# An antibody Fv against a sigma-70 region 4 domain protein

The target is an RNA polymerase sigma-70 region 4 domain-containing protein from an Oscillospiraceae bacterium. Its site is largely helical, with acidic patches, exposed hydrophobic side chains and short loops offering backbone hydrogen bonds.

Target: MDKQEQKKQYLSAYLLQEAKIERLKRMIDKNPANEKLYKEYIEKSQKIRTEIEEKISAVDDELLSELLFQKYVFGHTLEQVGYIINYSKRQTERLHRKALEKLIL

Starting Fv: VH: QVQLVQSGAEVKKPGSSVKVSCKASGYTFTSRYINWVRQAPGQGLEWIGQINPKYGTINYNAKFQGRVTITVDKSTTTAYMELSSLRSEDTAVYFCAGSLGTPTSGYFDYWGQGTTVTVSS VL: DIQMTQSPSSLSASVGDRVTITCKASQDILKYVAWYQQKPGKAPKFLIYYASRLEWGVPDRFSGSGSGTDFTLTISSLQPEDFATYFCQQSFGRTATFGQGTKLEIK

Predicted complex (target, then binder):
């Protein structure tokens, strides 16, 4: 797996953690006796989301950091991201590669 | 554990200035924008502006452009909002609030306790 | 600038009721809407972002929906602690704008 793909996979975990948290909340409702354990798992998932947010914020370019938030935290396509940041689809694809290059895991 | 702690209440005369502080703790100061929002008595919320502490990038609500200055001190993890040429309609509670991301995706997940500013003759 | 028009401005309801508060944007803002709860003398409390995502610790009787220009906040079964003022907020542009608020009172 190349470096770009590894970074995409890392960032994609953000929305997976949101889905996991939602499932764990439902499990608490169905099985209140295990609430303490499920809350511990939720806390771990929140830490993963917070770490990803901080890694994106540490990218040393405000535009590139914004691009990564829009794509991986909010789940937009690169075309939609281009609309939001006011760049063409092609320019946004190039900026996406640059953003991943500057991301430090 | 995230906290935004604001300076105390102020009573000011028309025509003067006020500077409100917002001390941030419990997170990496440069990872969030600092926003300023006010609320006049019995009224809704009004966004004043924001600053990115990492780059110093500032966006102001056009209504306040020319009267407001937003700054940060990274060494004390403190943000400031200064409003000049005060009028009675500037009487409000002033909040600082943190937002994640960039100017185009900000939502205010952490709020200070508010600072009451009263402008009276 | 993007205007947010919130309705109703006030609402009376009983514990256990289902309530819906709406917010309309003056332009397409995708899903860049947040919802806040505010009790008298307190700072607003963050409830929902990106139209439908609940913040951690927010009870799941709160839900949000919508995209484009039309957004809703729904409380499925009111509790005594839910009587407050609710605000929507757009975060699409470089500026933030709030709806004028909906005061939810006990009937």
């Amino acid at each position: 797996m190349d470096k770009q793909e590894q970074k995409k996979q890392y960032l994609s975990a953000y929305l997976l953690q949101e889905a996991k948290i939602e499932r764990l909340k439902r499990m608490i409702d169905k099985n209140p006796a295990n609430e303490k354990l499920y809350k511990e798992y939720i806390e771990k998932s929140q830490k993963i989301r917070t770490e990803i947010e901080e890694k994106i914020s540490a990218v040393d370019d405000e535009l590139l950091s914004e691009l990564l938030f829009q794509k991986y935290v909010f789940g937009h396509t690169l075309e939609q991201v281009g609309y939001i940041i006011n760049y063409s689809k092609r320019q946004t694809e190039r900026l996406h590669r640059k953003a991943l290059e500057k991301l430090i895991l | 554990q995230v906290q935004l702690v604001q300076s105390g209440a102020e009573v000011k005369k028309p025509g003067s200035s006020v500077k409100v502080s917002c001390k941030a703790s419990g997170y990496t100061f440069t990872s969030r924008y600092i926003n300023w929002v006010r609320q006049a008595p019995g009224q809704g919320l009004e966004w004043i502006g924001q600053i990115n502490p990492k780059y110093g990038t500032i966006n102001y609500n056009a209504k306040f452009q020319g009267r407001v200055t937003i700054t940060v001190d990274k060494s004390t993890t403190t943000a400031y909002m200064e409003l000049s040429s005060l009028r009675s309609e500037d009487t409000a509670v002033y909040f600082c609030a943190g937002s994640l991301g960039t100017p185009t995706s900000g939502y205010f997940d952490y709020w200070g306790q508010g600072t009451t500013v009263t402008v009276s003759s | 600038d993007i205007q947010m028009t919130q309705s109703p401005s006030s609402l009376s309801a009983s514990v256990g009721d289902r309530v819906t508060i709406t917010c309309k944007a003056s332009q397409d803002i995708l899903k860049y809407v947040a919802w806040y709860q505010q009790k008298p003398g307190k700072a607003p409390k963050f409830l929902i972002y990106y139209a439908s995502r609940l913040e951690w610790g927010v009870p799941d009787r709160f839900s949000g929906s919508g995209s484009g220009t039309d957004f809703t906040l729904t409380i499925s079964s009111l509790q005594p602690e839910d009587f407050a003022t609710y605000f929507c907020q757009q975060s699409f542009g470089r500026t933030a704008t709030f709806g004028q608020g909906t005061k939810l009172e006990i009937k």

All structures and outcomes here are computed predictions, untested by experiment. Numbering is sequential along each chain, rather than by an antibody scheme.

Initially, the heavy chain surrounds target Glu62, while the light chain reaches target Glu18, Phe74, His76 and Ile84. Each variant is built on the best design so far, the incumbent, and compared with it.

## Heavy-chain p.Lys54Arg and p.Pro103Tyr

With arginine in CDR-H2 and tyrosine in CDR-H3, computed binding goes up sharply, giving a new incumbent. Heavy-chain Lys54 hydrogen-bonds to the backbone of target Ala58; arginine packs against that residue and bonds to the Ser57 backbone instead. Proline only grazes target Glu62, whereas tyrosine lies against Glu62 and Glu66 and makes a backbone hydrogen bond to the latter. Either substitution could carry the gain.

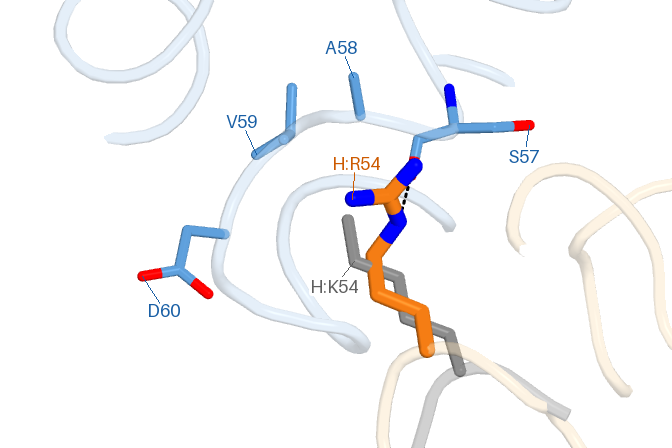
Heavy-chain p.Lys54Arg near target Ser57 and Ala58, with the old side chain gray, the new one orange and target residues blue. Dashes in these pictures mark polar contacts in a single prediction; the text counts only contacts that most of the models share.

## Heavy-chain p.Tyr103Asn and light-chain p.Tyr49Gln

Exchanging these two tyrosines for amides is predicted to be deleterious. Heavy-chain Asn103 gives up the packing and backbone bond, merely brushing target Glu66. In the framework, light-chain Gln49 loses the hydrogen bond to target Arg49. Both smaller side chains engage less, which plausibly explains the decline.

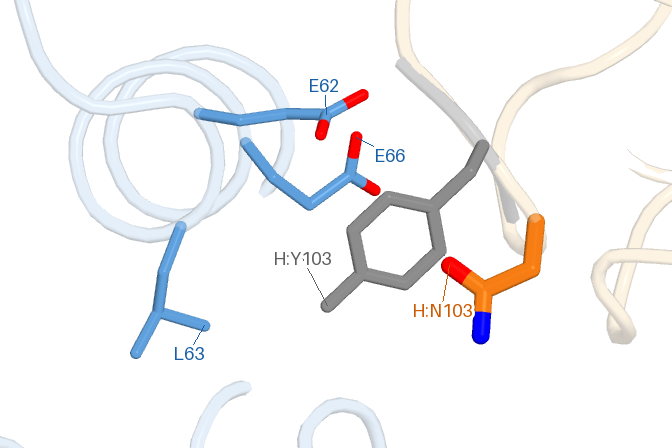
Heavy-chain p.Tyr103Asn beside target Glu62, Leu63 and Glu66.

## Heavy-chain p.Gly101Ala and light-chain p.Tyr49Met

This variant is far inferior by the score. Light-chain Met49 trades the bond to target Arg49 for packing on Phe74. Heavy-chain Ala101, like the glycine, scarcely meets the target, yet the Fv shifts and neighbouring CDR-H3 residues lose contacts with target Glu62, Glu66 and Phe74. The loop may need glycine's conformational freedom.

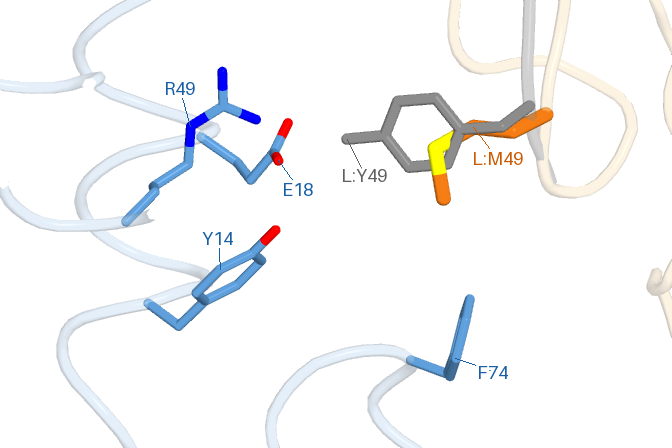
Light-chain p.Tyr49Met among target Tyr14, Glu18, Arg49 and Phe74.

## Light-chain p.Tyr32Lys and p.Leu54Val

Lysine in CDR-L1 with valine in CDR-L2 is predicted to be beneficial, and both are kept. Light-chain Lys32 retains tyrosine's hydrogen bond to target Gln70, but packs on His76 rather than Phe74 and Ile84. Light-chain Val54 makes a backbone hydrogen bond to target Lys25, which leucine only skimmed. Other contacts come and go, obscuring the source of the gain.

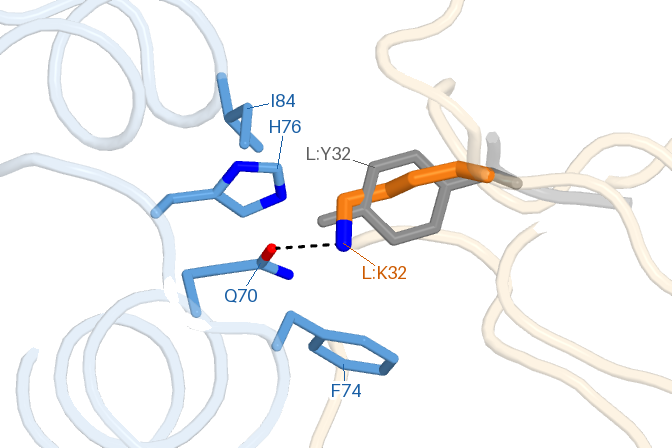
Light-chain p.Tyr32Lys near target Gln70, Phe74, His76 and Ile84.

## Heavy-chain p.Tyr103His and light-chain p.Tyr50Leu

Computed binding goes up with this pair, which passes into the incumbent. Heavy-chain His103 still rests on target Glu66, without tyrosine's backbone bond or Leu63 contact. In CDR-L2, light-chain Leu50 keeps target Phe74, a natural hydrophobic partner, and releases His76. These thinner contacts do not explain the improvement.

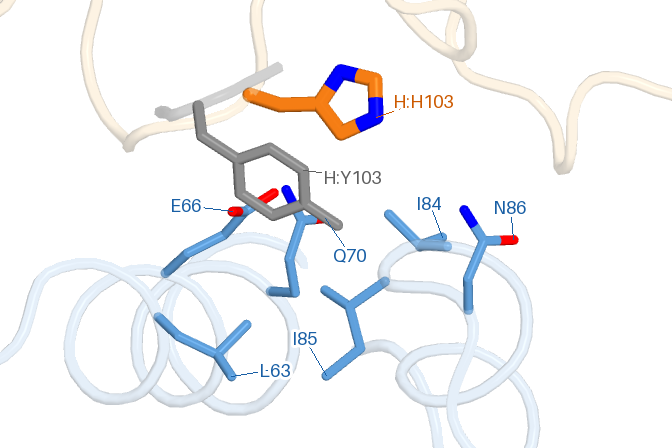
Heavy-chain p.Tyr103His near target Leu63, Glu66 and Gln70.

## Heavy-chain p.Leu100Gly and p.Gly101Asp, light-chain p.Lys32Met

Together, these three are predicted to be strongly deleterious. Heavy-chain Gly100 loses leucine's packing on target Glu53, and Asp101 finds no stable partner. Light-chain Met32 packs on target Phe74, His76 and Ile84 but gives up the hydrogen bonds to Gln70 and His76. The Fv repositions, perhaps because moving the glycine and adding a charge reshapes CDR-H3.

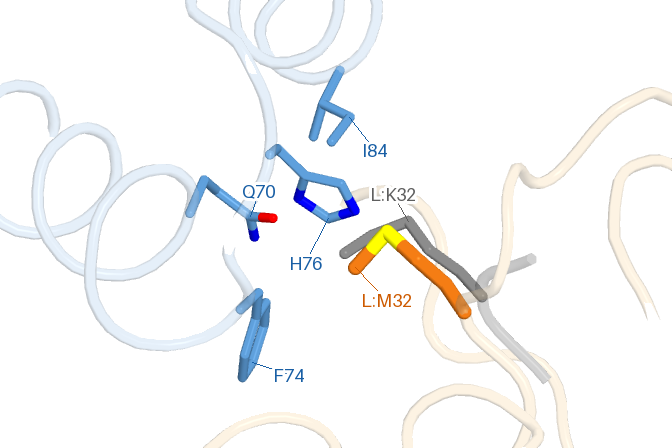
Light-chain p.Lys32Met beside target Gln70, Phe74, His76 and Ile84.

## Heavy-chain p.Tyr33Gly, light-chain p.Lys32Ser and p.Tyr49Arg

The triple variant is superior by the score and becomes the incumbent. Surprisingly, each position gives up hydrogen bonding: heavy-chain 33 in CDR-H1 to target Glu62, light-chain 32 to target Gln70 and His76, and light-chain 49 to target Glu18. Elsewhere, heavy-chain Tyr55 gains a bond to the target Ser57 backbone, and light-chain Asp28 a backbone bond to target Tyr83. Smaller side chains may let the Fv settle differently, though other contacts are also lost.

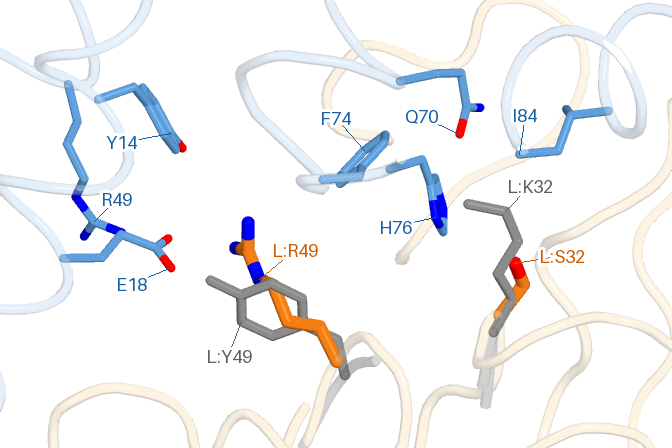
Light-chain p.Lys32Ser and p.Tyr49Arg with target Tyr14, Glu18, Gln70 and His76.

## Light-chain p.Gln27Phe and p.Trp56Phe

Phenylalanine at both positions is predicted to be neutral, so the incumbent stays. Light-chain 27, in CDR-L1, remains marginal to target Tyr83. Light-chain Phe56, in CDR-L2, preserves tryptophan's packing on target Lys25 and Ile42 but misses Lys39. A smaller ring apparently suffices.

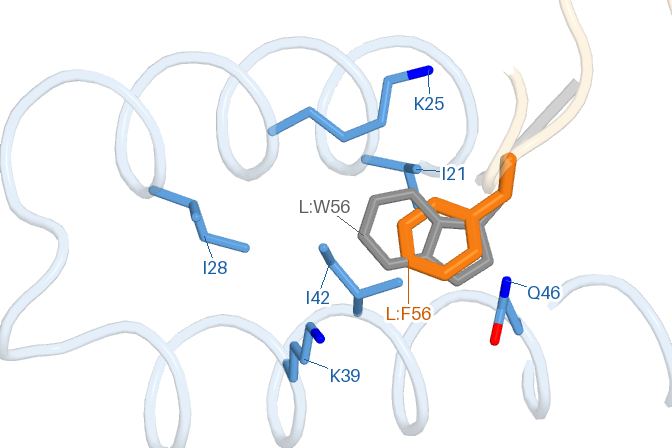
Light-chain p.Trp56Phe near target Lys25, Lys39 and Ile42.

## Heavy-chain p.Thr28Lys and p.Gly101Tyr

Here computed binding goes down. In CDR-H1, heavy-chain Lys28 loses threonine's hydrogen bond and packing with target Glu54, despite its complementary charge. Heavy-chain Tyr101 reaches target Phe69, Val73 and Phe74, but heavy-chain Leu100 and Tyr107 and light-chain Arg53 all lose contacts. The ring may win its place at their expense.

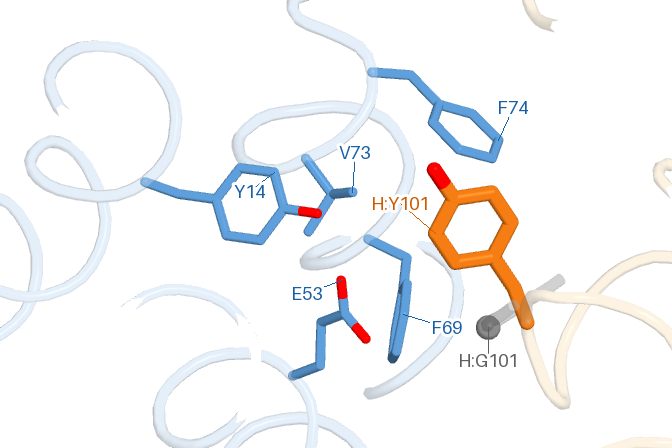
Heavy-chain p.Gly101Tyr near target Phe69, Val73 and Phe74.

## Light-chain p.Arg53Leu and p.Phe92Tyr

These CDR-L2 and CDR-L3 substitutions leave the design far inferior by the score. Light-chain Arg53 forms a salt bridge with target Glu18 and hydrogen-bonds to the Val73 and Phe74 backbone; leucine can do neither. Light-chain Tyr92 keeps target Ile84 but loses Tyr83, as do light-chain Asp28 and Leu30. Light-chain Arg49 takes over the Glu18 bridge, evidently without making up the loss.

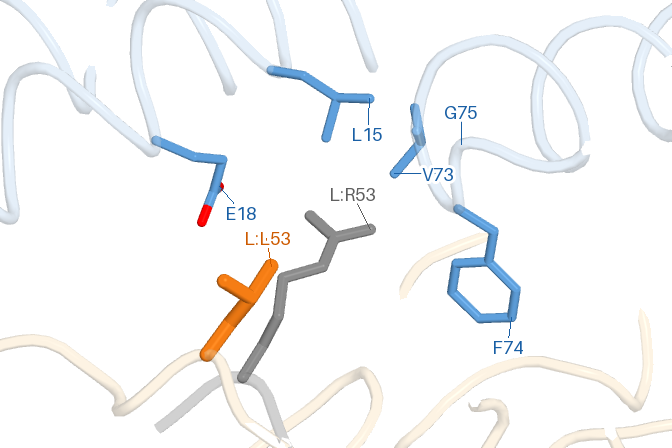
Light-chain p.Arg53Leu beside target Glu18, Val73 and Phe74.

## Light-chain p.Arg53Trp and p.Trp56Asp

This CDR-L2 pair is predicted to be deleterious. Light-chain Trp53 packs on target Leu15 and Glu18 in place of arginine's polar network. Light-chain Asp56 exchanges aromatic packing for salt bridges to target Lys25 and Arg49 and a hydrogen bond to Gln46. Such exposed pairs may barely repay the cost of shedding water, but losing Arg53 could also account for the drop.

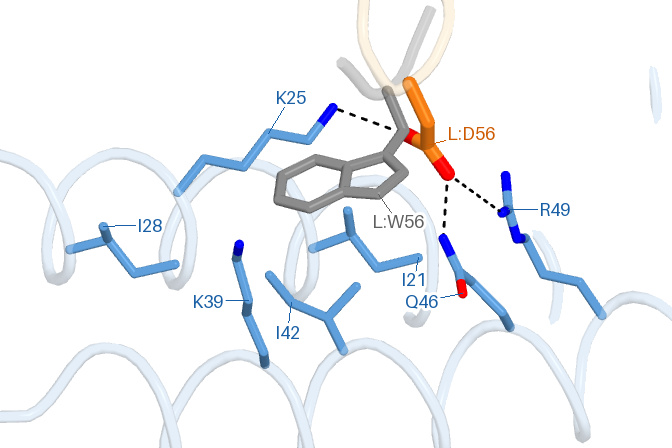
Light-chain p.Trp56Asp among target Lys25, Ile42, Gln46 and Arg49.

## Heavy-chain p.Asn52Thr and p.His103Gln

With threonine and glutamine here, computed binding is essentially unchanged, and neither is kept. Heavy-chain Thr52, in CDR-H2, turns a glancing contact with target Glu62 into a hydrogen bond. Heavy-chain Gln103 adds packing on Glu62 and a backbone bond to target Glu66, suggesting that a ring is optional at this position.

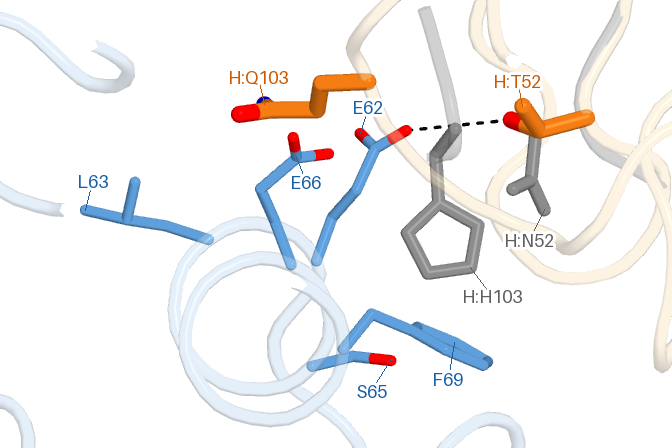
Heavy-chain p.His103Gln and p.Asn52Thr near target Glu62, Ser65 and Glu66.

## Heavy-chain p.Thr104Glu and p.Tyr107Gly

The score does not separate this CDR-H3 variant from the incumbent. Heavy-chain Glu104 loses threonine's faint contact with target Glu66, and Gly107 loses the packing on Phe74. Heavy-chain Leu100 and Ser105 now cover that phenylalanine, which may compensate.

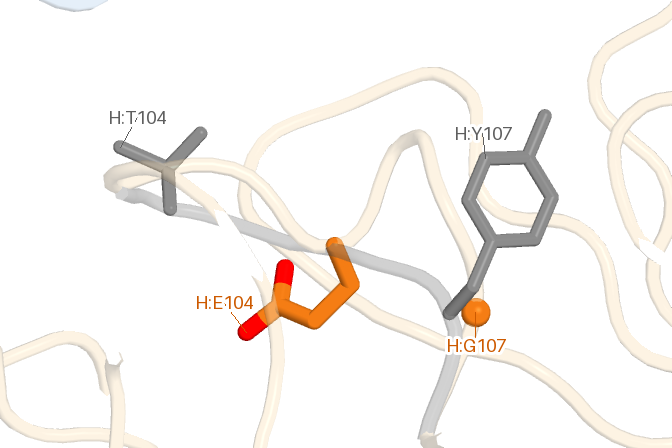
Heavy-chain p.Thr104Glu and p.Tyr107Gly, with the old binder overlaid on the new pose and no target residue close enough to draw.

## Heavy-chain p.Arg54Asn and light-chain p.Val54Glu

This combination is predicted to be neutral and is not carried forward. Heavy-chain Asn54 keeps the hydrogen bond to the target Ser57 backbone without arginine's packing. Light-chain Glu54 forms a salt bridge with target Lys25, which valine only brushes. The effects may be small, or may cancel.

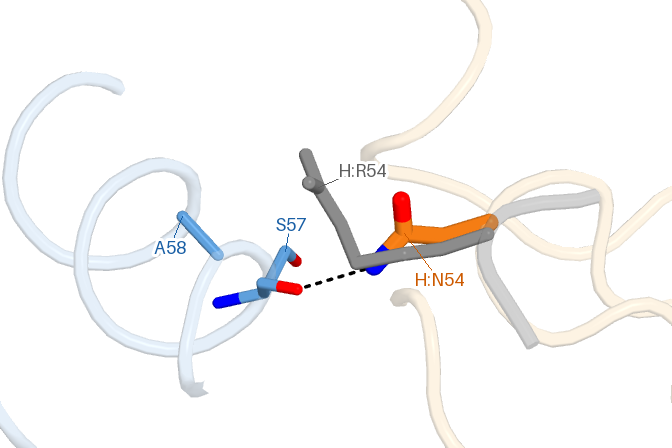
Heavy-chain p.Arg54Asn beside target Ser57 and Ala58.

## Heavy-chain p.Thr102Gln and light-chain p.Ser32Thr

Computed binding holds level with these two, leaving the incumbent in place. Heavy-chain Thr102 is marginal to target Glu66, whereas glutamine makes a backbone bond to it and packs on Glu62. Light-chain Thr32, like serine, just reaches target His76. The added contacts bring no evident advantage.

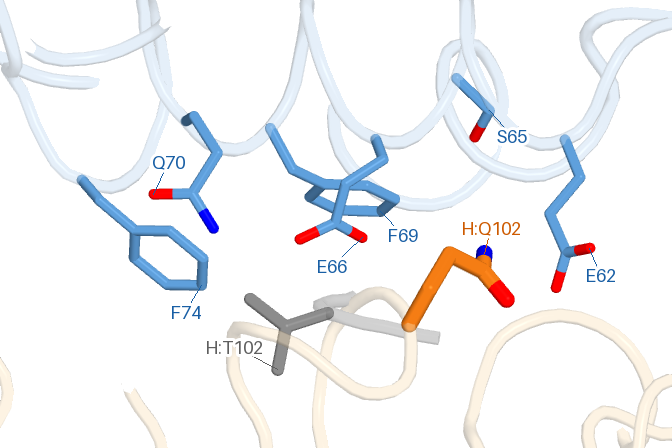
Heavy-chain p.Thr102Gln near target Glu62 and Glu66.

## The resulting Fv

The best design carries heavy-chain p.Tyr33Gly, p.Lys54Arg and p.Pro103His, with light-chain p.Tyr32Ser, p.Tyr49Arg, p.Tyr50Leu and p.Leu54Val. It is far superior to the start by the score, and its interface is confidently predicted.

Final Fv: VH: QVQLVQSGAEVKKPGSSVKVSCKASGYTFTSRGINWVRQAPGQGLEWIGQINPRYGTINYNAKFQGRVTITVDKSTTTAYMELSSLRSEDTAVYFCAGSLGTHTSGYFDYWGQGTTVTVSS VL: DIQMTQSPSSLSASVGDRVTITCKASQDILKSVAWYQQKPGKAPKFLIRLASRVEWGVPDRFSGSGSGTDFTLTISSLQPEDFATYFCQQSFGRTATFGQGTKLEIK

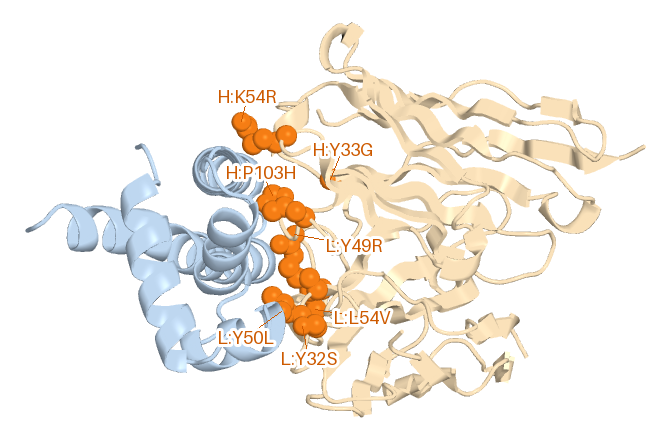
The final complex, with the target pale blue, the binder pale orange and side chains that differ from the start as orange spheres.

## What the target wants

Substitutions always came in groups, so each preference is an inference. On the heavy chain, the predictions favor hydrogen-bond donors at 54 and 55 for the target backbone around Ser57, and threonines at 28 and 57 for target Glu54 and Glu62. They also favor Leu100 against target Glu53, glycine at 101, and a side chain at 103 long enough to pack on target Glu66, such as histidine or glutamine.

On the light chain, they favor Arg53, linking target Glu18 to the Val73 and Phe74 backbone. Hydrophobic side chains suit the remaining patches: Leu50 on target Phe74, Leu30 and Phe92 on Tyr83 and Ile84, and an aromatic at 56 on Lys25 and Ile42. A small polar residue suffices at light-chain 32.

The predictions argue against replacing heavy-chain Gly101 or light-chain Arg53, since every variant doing so is inferior by the score, and against trading established contacts for new ones merely because they look complementary.